The binder covered a surface of a Flavobacteriaceae 8-oxo-dGTP diphosphatase that ran from a hydrophobic patch on the strands and an adjoining loop to a pocket lined with acidic side chains. The structures were models, and every effect on binding was a computational judgment of the modelled interface rather than a measurement.

Target sequence: MINVVCGIIYKGDRIFIARRKAGKSMAGKWEFPGGKVERGESEEMALKRELLEELGMLVTVKNKLGSNVHAYKDFKINLVAYKCDFVNASFKLTDHDRFEWVTPKELLNYDLTAADIPLVELFV

Starting binder sequence: MSEAEEYVEALEDVVWYVRKGDDEDMEETLQIARNYLRKYGGELDPEARERLEAVIDELEEEYERRHQ

The predicted pose of the binder on its target:
């Protein structure tokens, strides 16, 4: 039903995570940034668009790491993860209030969204 | 976590993803959330109900803002 793409964005040995800003649903949760794949977009196009819109970020999109389907009573979420290499960013945040570059080992110290937690296994 | 709490948490995540999407996605999400509240709202614990109502309010506010 809902196709979402996210980036596992590397700068050296560290991976980018961002915290959803306060006052919104899921406030205070950390995520691998991305967003919904819109009609007429490829997954790569959607990922690049979302990163630029949300973070002022440019990346090189590499390979797909995998996907997870989360099924609920009356909707499904398909979350697809891509490995990315960081290029640059303005870090003009629109939807997030913090970000960190963390080692894979540190990821589970952060309060990640439930949907993002299983993605950690794809690259740790 | 109860099945209801997991459902509400998932709706919160959907709202996050559709907040910048087209009107059709927002309307569908809003209808799903309203239907769940109508059907099961009396059975939800107070915290889960409050979260569901907040999700609905957030979508309604965003939809109104977009169409002013």

The binder had 68 residues in three helices, and the first helix made most of the contacts. Each candidate was built from the parent sequence, meaning the best design at that point, and compared with it. All edits refer to binder residues.

The first candidate carried E24D in the second helix, where Glu24 had no persistent contact with the target. The predicted outcome for engagement of the target was essentially no change. Asp24 also stayed clear of the target, so shortening the side chain while keeping its charge probably mattered little.

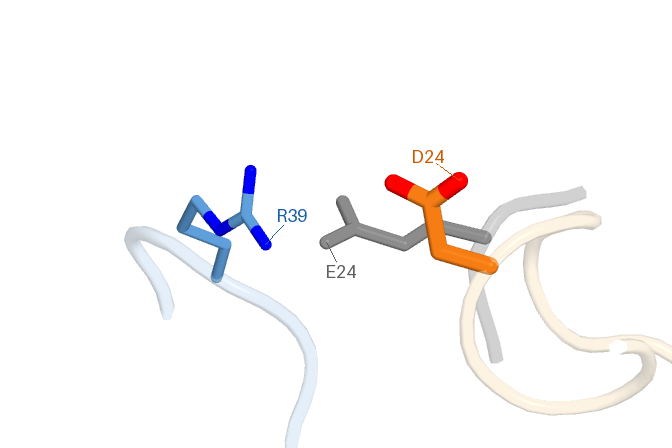
E24D is shown near target Arg39, with the old side chain gray, the new one orange and target residues blue. Here and below, any dashes link polar atoms that lie close in one sampled model; the description keeps to bonds found in a majority of the models.

E9I, D13V, Y17W and R19Y were combined in the first helix. Glu9 had grazed target Met26 and Ala114, Asp13 had formed a salt bridge with target Arg20, Tyr17 had rested on target Val4, and Arg19 had paired with target Glu54 and Asp95. With these edits, the target was predicted to find the binder a far looser partner. The model could not place it reliably. Removing the charges at positions 13 and 19 was a plausible cause, though no edit was isolated.

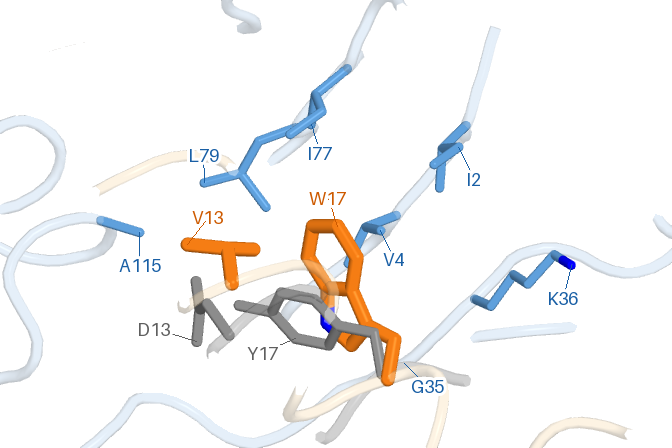
Y17W and D13V are shown with target Ile2, Val4, Ile77, Leu79 and Ala115.

V14L enlarged a first-helix side chain that lay against target Ile2, Phe75 and Ile77. Its computed effect on binding, judged against the parent sequence, was an improvement, and it was carried forward. Leu14 contacted Ile2 and Phe75, while binder Tyr17 gained target Ile2 and binder Val55 reached target Ser25. Although the Ile77 contact lapsed in this model, the larger side chain probably filled the hydrophobic patch better.

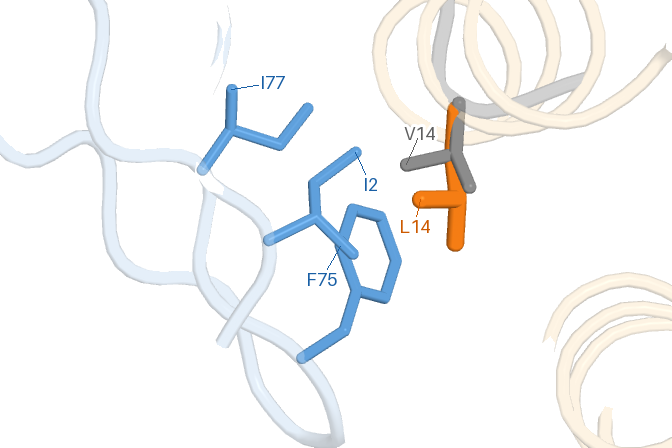
V14L is shown with target Ile2, Phe75 and Ile77.

The next candidate combined Y7F, L14R, R19F and D25S. Tyr7 had lain against target Tyr72 and Phe75 and hydrogen-bonded to Asp74, and Leu14 had occupied the hydrophobic patch. Arg19 had paired with target Glu54 and Asp95, and Asp25 with target Lys36. This variant was predicted to be a much weaker binder than its parent. No dependable binding mode emerged. Placing a charge in the hydrophobic patch while removing salt bridges and a hydrogen-bonding hydroxyl offered several possible explanations.

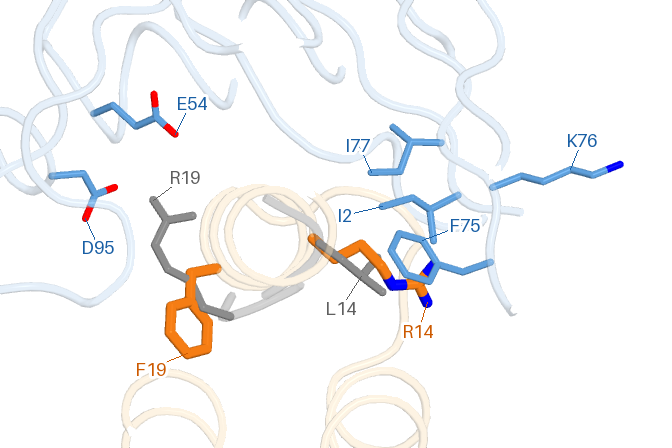
R19F and L14R, with the variant laid onto the earlier design's pose, are shown with target Ile2, Glu54, Phe75, Ile77 and Asp95.

A10F was paired with G21R. Ala10, in the first helix, had sat against target Tyr72 and Phe75, and Gly21, in the following loop, had brushed target Glu38. For this variant, binding was expected to be far weaker than the parent's. Phe10 spread to target His70, Ala71 and Ile77, but binder Tyr7 and Leu11 lost target Phe75, and Tyr7 lost its hydrogen bond to Asp74. Arg21 paired with target Glu53 but approached the like charge of Arg49. The bulky ring may have displaced its neighbors, although the loop edit could also have contributed.

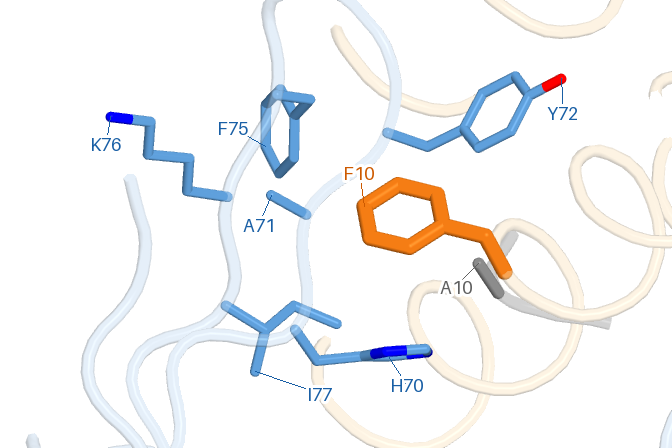
A10F is shown with target His70, Ala71, Tyr72, Phe75, Lys76 and Ile77.

A10G and D22R came next. Ala10 had contacted target Tyr72 and Phe75, and Asp22, in the loop, had paired with target Arg39 while lying near Glu38. The predicted outcome for target engagement was an improvement, and both edits entered the parent sequence. Gly10 only skimmed target Tyr72, Phe75 and Ile77, and binder Tyr40 came to rest against target Lys73. Arg22 traded the salt bridge for an unfavorable approach to Arg39, so its contacts did not explain the gain. Removing the methyl group at position 10 may have let the helix settle closer.

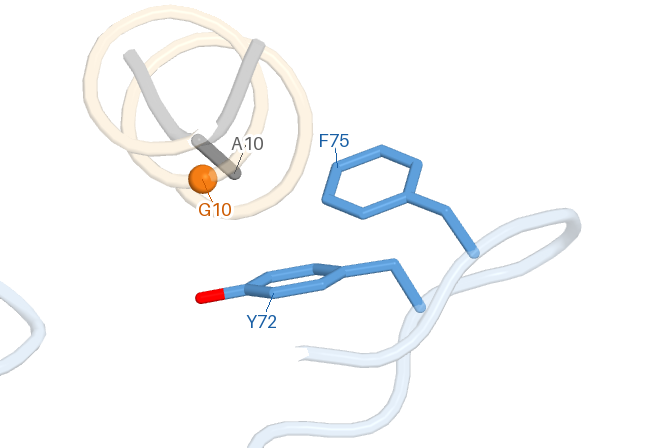
A10G is shown with target Tyr72 and Phe75.

R34Q altered a second-helix residue with no lasting target contact. The target was predicted to find this binder an essentially unchanged partner. Gln34 likewise lay outside the interface, and a new hydrogen bond from binder Tyr17 to target Arg20 brought no evident benefit.

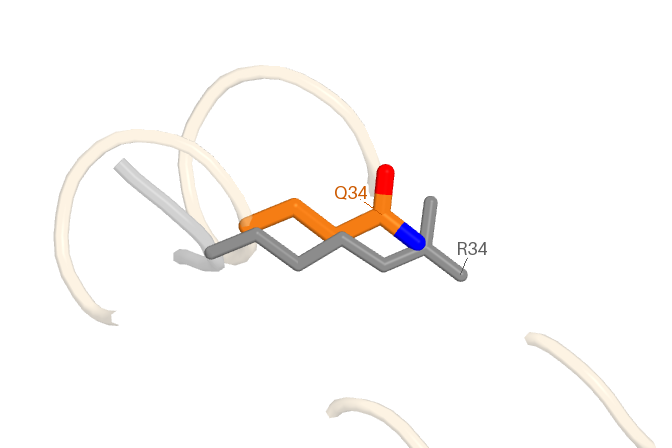
R34Q is shown with no target residue close enough to be drawn.

Another candidate combined M1Q at the amino terminus with A48T, A54G and Y63L in the third helix. Only Ala54 had touched the target, at Ser25. The computed effect on binding was an improvement, and all four edits were kept. Gly54 just grazed target Lys24, and the other new residues made no steady contact. Binder Glu12 gained target Met26 and binder Tyr17 hydrogen-bonded to target Arg20, while binder Trp16 lost Met26 and the third helix shed some contacts. These mixed shifts gave no clear explanation.

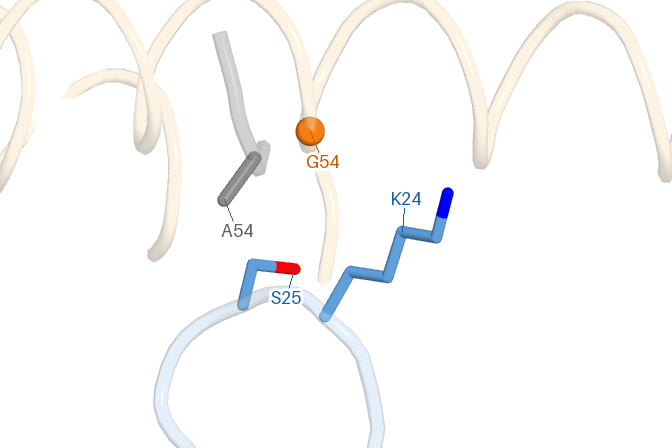
A54G is shown with target Lys24 and Ser25.

Y7L, D13E, L14G and R22K were then introduced together. Tyr7 had covered target residues Tyr72 through Phe75, Asp13 had paired with target Arg20, Leu14 had contacted target Ile2, Phe75 and Ile77, and Arg22 had lain near target Arg39. The variant was predicted to bind far more weakly than its parent. Leu7 retained only Tyr72, Gly14 scarcely reached the patch, and binder Tyr17 lost target Ile2 and Ile77. Glu13 kept the salt bridge and Lys22 had no steady contact, so reduced hydrophobic packing was the likeliest cause.

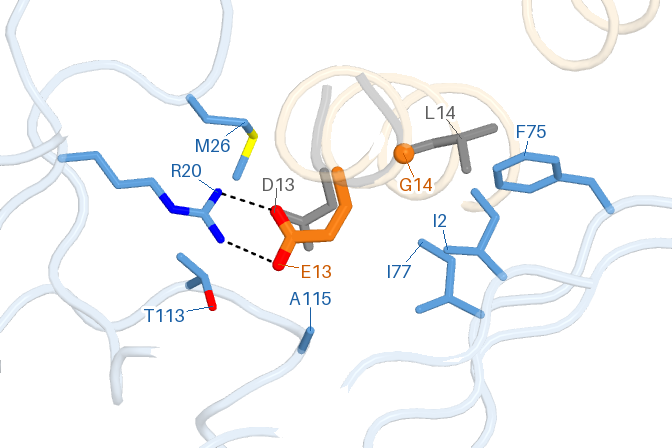
D13E and L14G are shown with target Ile2, Arg20, Met26, Phe75, Ile77, Thr113 and Ala115.

Y7D and L11D replaced first-helix residues that both lay against target Phe75, with Tyr7 also contacting Tyr72, Lys73 and Asp74. Binding was expected to be far weaker than the parent's. The binder adopted a different pose, in which neither aspartate held a target contact. Short, charged side chains probably could not substitute for nonpolar surface against the aromatic rings.

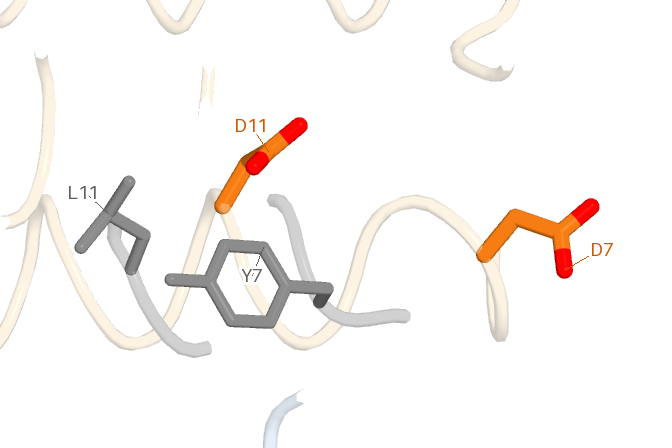
Y7D and L11D are shown with the old binder laid onto the new pose and no target residue close enough to be drawn.

Y7M changed only the tyrosine that spanned target Tyr72 through Phe75 and hydrogen-bonded to Asp74. The predicted outcome for engagement was a loss. Met7 kept Lys73 and Phe75 but lost Tyr72 and Asp74. Hydrophobicity alone seemed insufficient here, with the broad ring, its hydroxyl or both being needed.

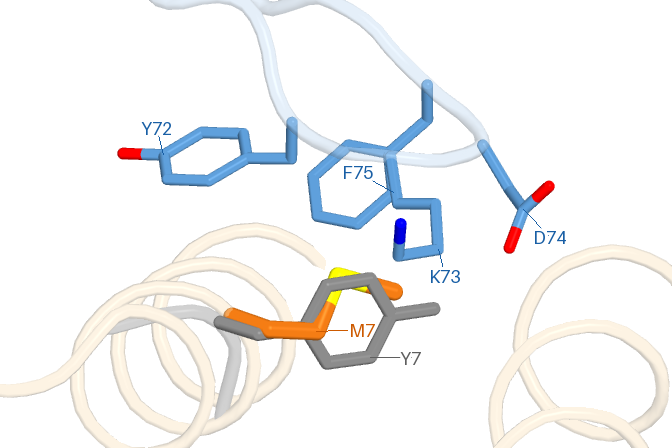
Y7M is shown with target Tyr72, Lys73, Asp74 and Phe75.

Y17Q replaced a first-helix ring that contacted target Ile2, Val4 and Ile77 and hydrogen-bonded to target Arg20. The target was predicted to find this variant about as tight a partner as the parent. Gln17 still lay against Ile2 and Val4, suggesting that the ring and its additional contacts were dispensable.

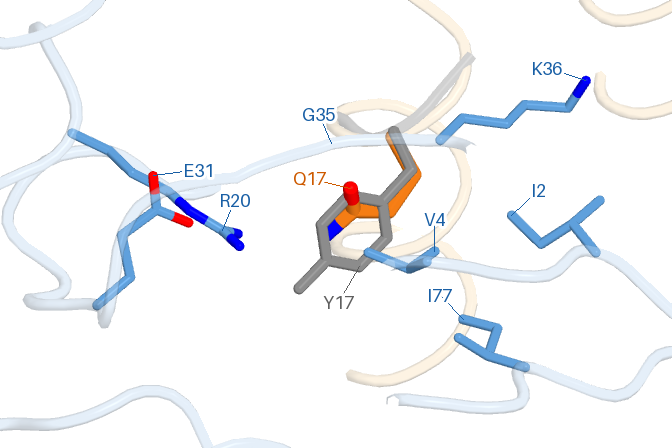
Y17Q is shown with target Ile2, Val4, Arg20, Glu31, Gly35, Lys36 and Ile77.

E9Q was combined with L14A. Glu9 had lightly touched target Met26, Lys29 and Ala114, and Leu14 had filled the patch at target Ile2, Phe75 and Ile77. The computed effect on binding was a reduction. Gln9 settled against Ala114, but Ala14 hardly reached the patch, and binder Tyr17 and Tyr40 lost target Ile2 and Lys73, respectively. The smaller residue at position 14 was probably responsible, consistent with the earlier advantage of leucine over valine.

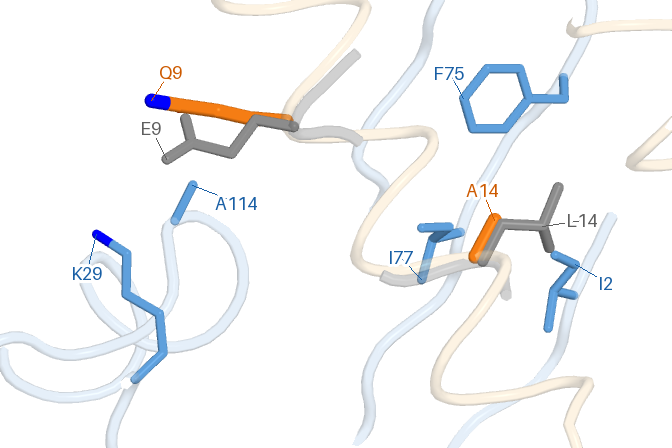
L14A and E9Q are shown with target Ile2, Lys29, Phe75, Ile77 and Ala114.

E9Y and V55Q changed Glu9, at the fringe of target Met26, Lys29 and Ala114, and Val55, a third-helix residue then without steady contact. In predicted binding, this variant was little different from its parent. Tyr9 met target Lys29, Gln55 met target Ser25, and binder Glu12 and Asp13 gained hydrogen bonds to the target backbone, while Tyr17 lost its bond to target Arg20. Extra contacts at this edge apparently added little.

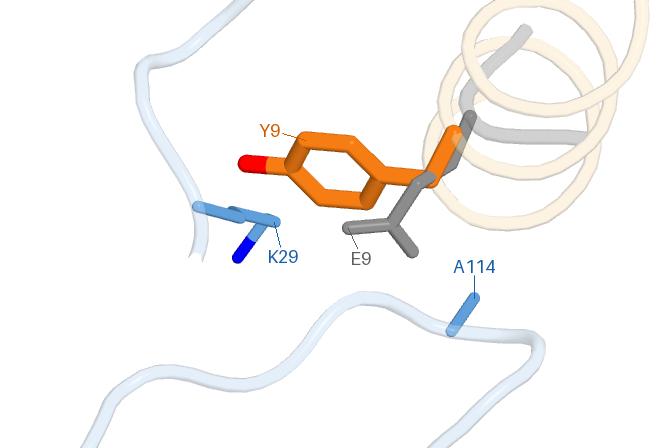
E9Y is shown with target Lys29 and Ala114.

G10A and D13L altered the glycine skimming target Tyr72, Phe75 and Ile77 and the aspartate paired with target Arg20. Binding was expected to be far weaker than the parent's. Ala10 contacted Tyr72 and Phe75 again, Leu13 lay against target Met26 with no salt bridge, and binder Tyr17 lost target Ile2 and its hydrogen bond to Arg20. Because earlier parents had accommodated Ala10, the missing charge seemed the larger factor, but the edits were not separated.

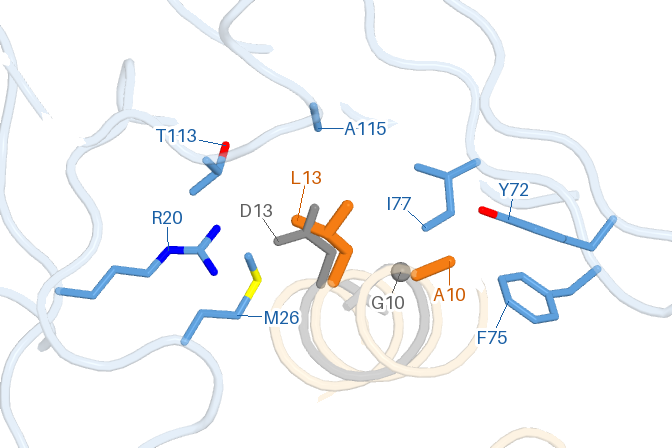
D13L and G10A are shown with target Arg20, Met26, Tyr72, Phe75, Ile77, Thr113 and Ala115.

V15L, Y17M, R22L and E58Q formed the next candidate. Val15 had brushed target Ser25, and Glu58, in the third helix, had hydrogen-bonded to it. Tyr17 had contacted target Ile2, Val4, Ile77 and Arg20, and Arg22 had lain near target Arg39. The predicted outcome for engagement was a loss. Leu15 and Gln58 preserved their predecessors' contacts, Met17 kept Ile2 and Val4, Leu22 made none, and binder Tyr40 left target Lys73. Gln17 had made the same contacts as Met17 without penalty, so the cause remained unclear.

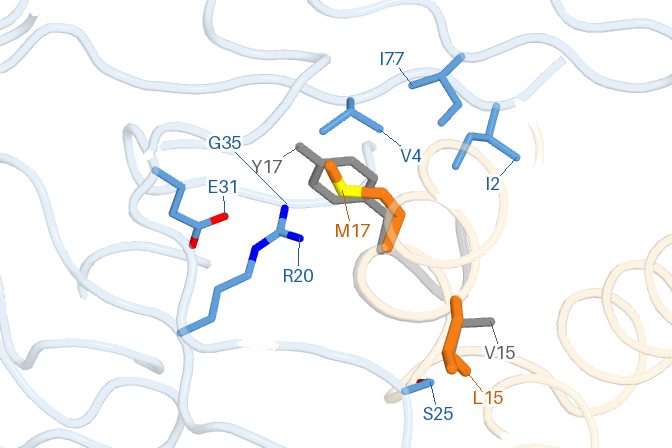
Y17M and V15L are shown with target Ile2, Val4, Arg20, Ser25, Glu31, Gly35 and Ile77.

K20R changed the loop lysine that formed salt bridges with target Glu50, Glu53, Glu54 and Asp95. The target was predicted to find the binder an essentially unchanged partner. The new arginine retained those bridges and also leaned against Asp95, suggesting that the acidic pocket accepted either positive side chain.

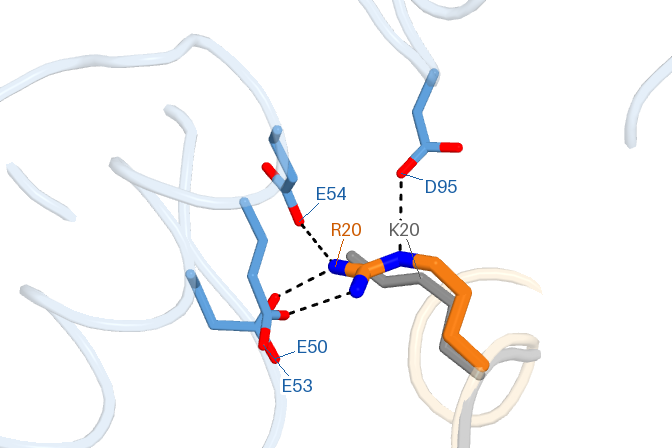
K20R is shown with target Glu50, Glu53, Glu54 and Asp95.

V15A shortened a first-helix residue that only brushed target Ser25. Its computed effect on binding was about neutral. Ala15 grazed target Met26 instead, and binder Glu58 gained target Gly23 and Lys24, while binder Tyr17 and Tyr40 each gave up a contact. Position 15 appeared to contribute little directly.

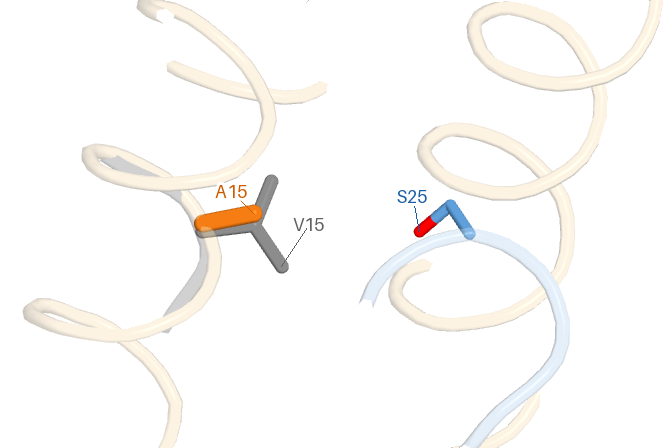
V15A is shown with target Ser25.

R22D and M26I altered binder Arg22, near target Arg39, and binder Met26, a second-helix residue outside the interface. The variant was predicted to bind about as well as its parent. Neither new residue made a steady contact. Restoring Asp22 at no apparent cost suggested that A10G had driven the earlier gain, although M26I and the changed background left this unproven.

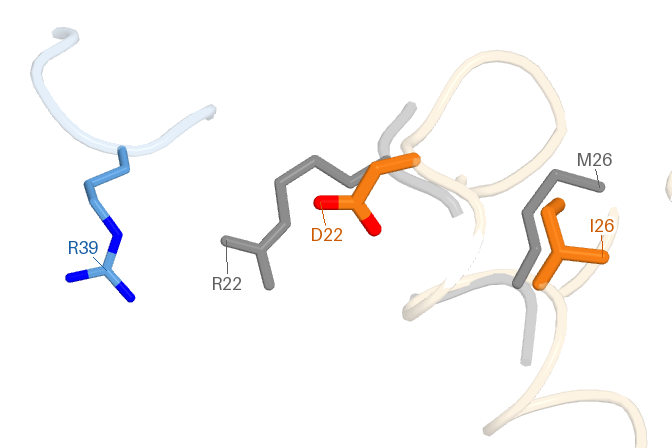
R22D and M26I are shown with target Arg39.

The best design carried M1Q, A10G, V14L, D22R, A48T, A54G and Y63L. Its interface was modelled with confidence, and its predicted binding was far better than that of the starting design.

Final binder sequence: QSEAEEYVEGLEDLVWYVRKGRDEDMEETLQIARNYLRKYGGELDPETRERLEGVIDELEEELERRHQ

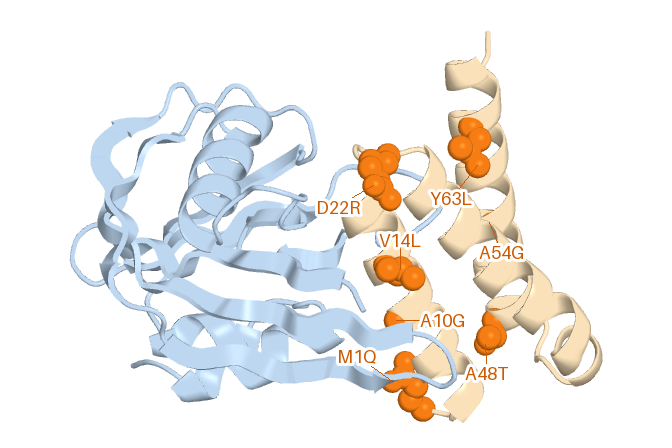
The final complex is shown with the target pale blue, the binder pale orange and side chains that differ from the start as orange spheres.

The predictions favored a first helix fitted closely to the target's hydrophobic patch. The clearest preferences were binder Tyr7 across target Tyr72 through Phe75, and binder Leu14 against target Ile2, Phe75 and Ile77. Between them, the models favored nonpolar Leu11 and, less certainly, glycine at position 10. Candidates with bulk at position 10, small residues at 14, or charges at 7, 11 or 14 all fared worse, though each carried other edits.

The polar side appeared to call for complementary charges on the binder: Asp13 facing target Arg20, Arg19 facing target Glu54 and Asp95, and lysine or arginine at position 20 in the acidic pocket. Hydrophobic replacements at 13 or 19 occurred only in candidates with far weaker predicted binding and seemed best avoided. Binder Trp16, against target Arg20, Glu31 and Asp95, was part of the interface but was never varied. Binder positions 9, 15, 17, 22, 24, 26, 34 and 55 each accepted a substitution with little predicted effect.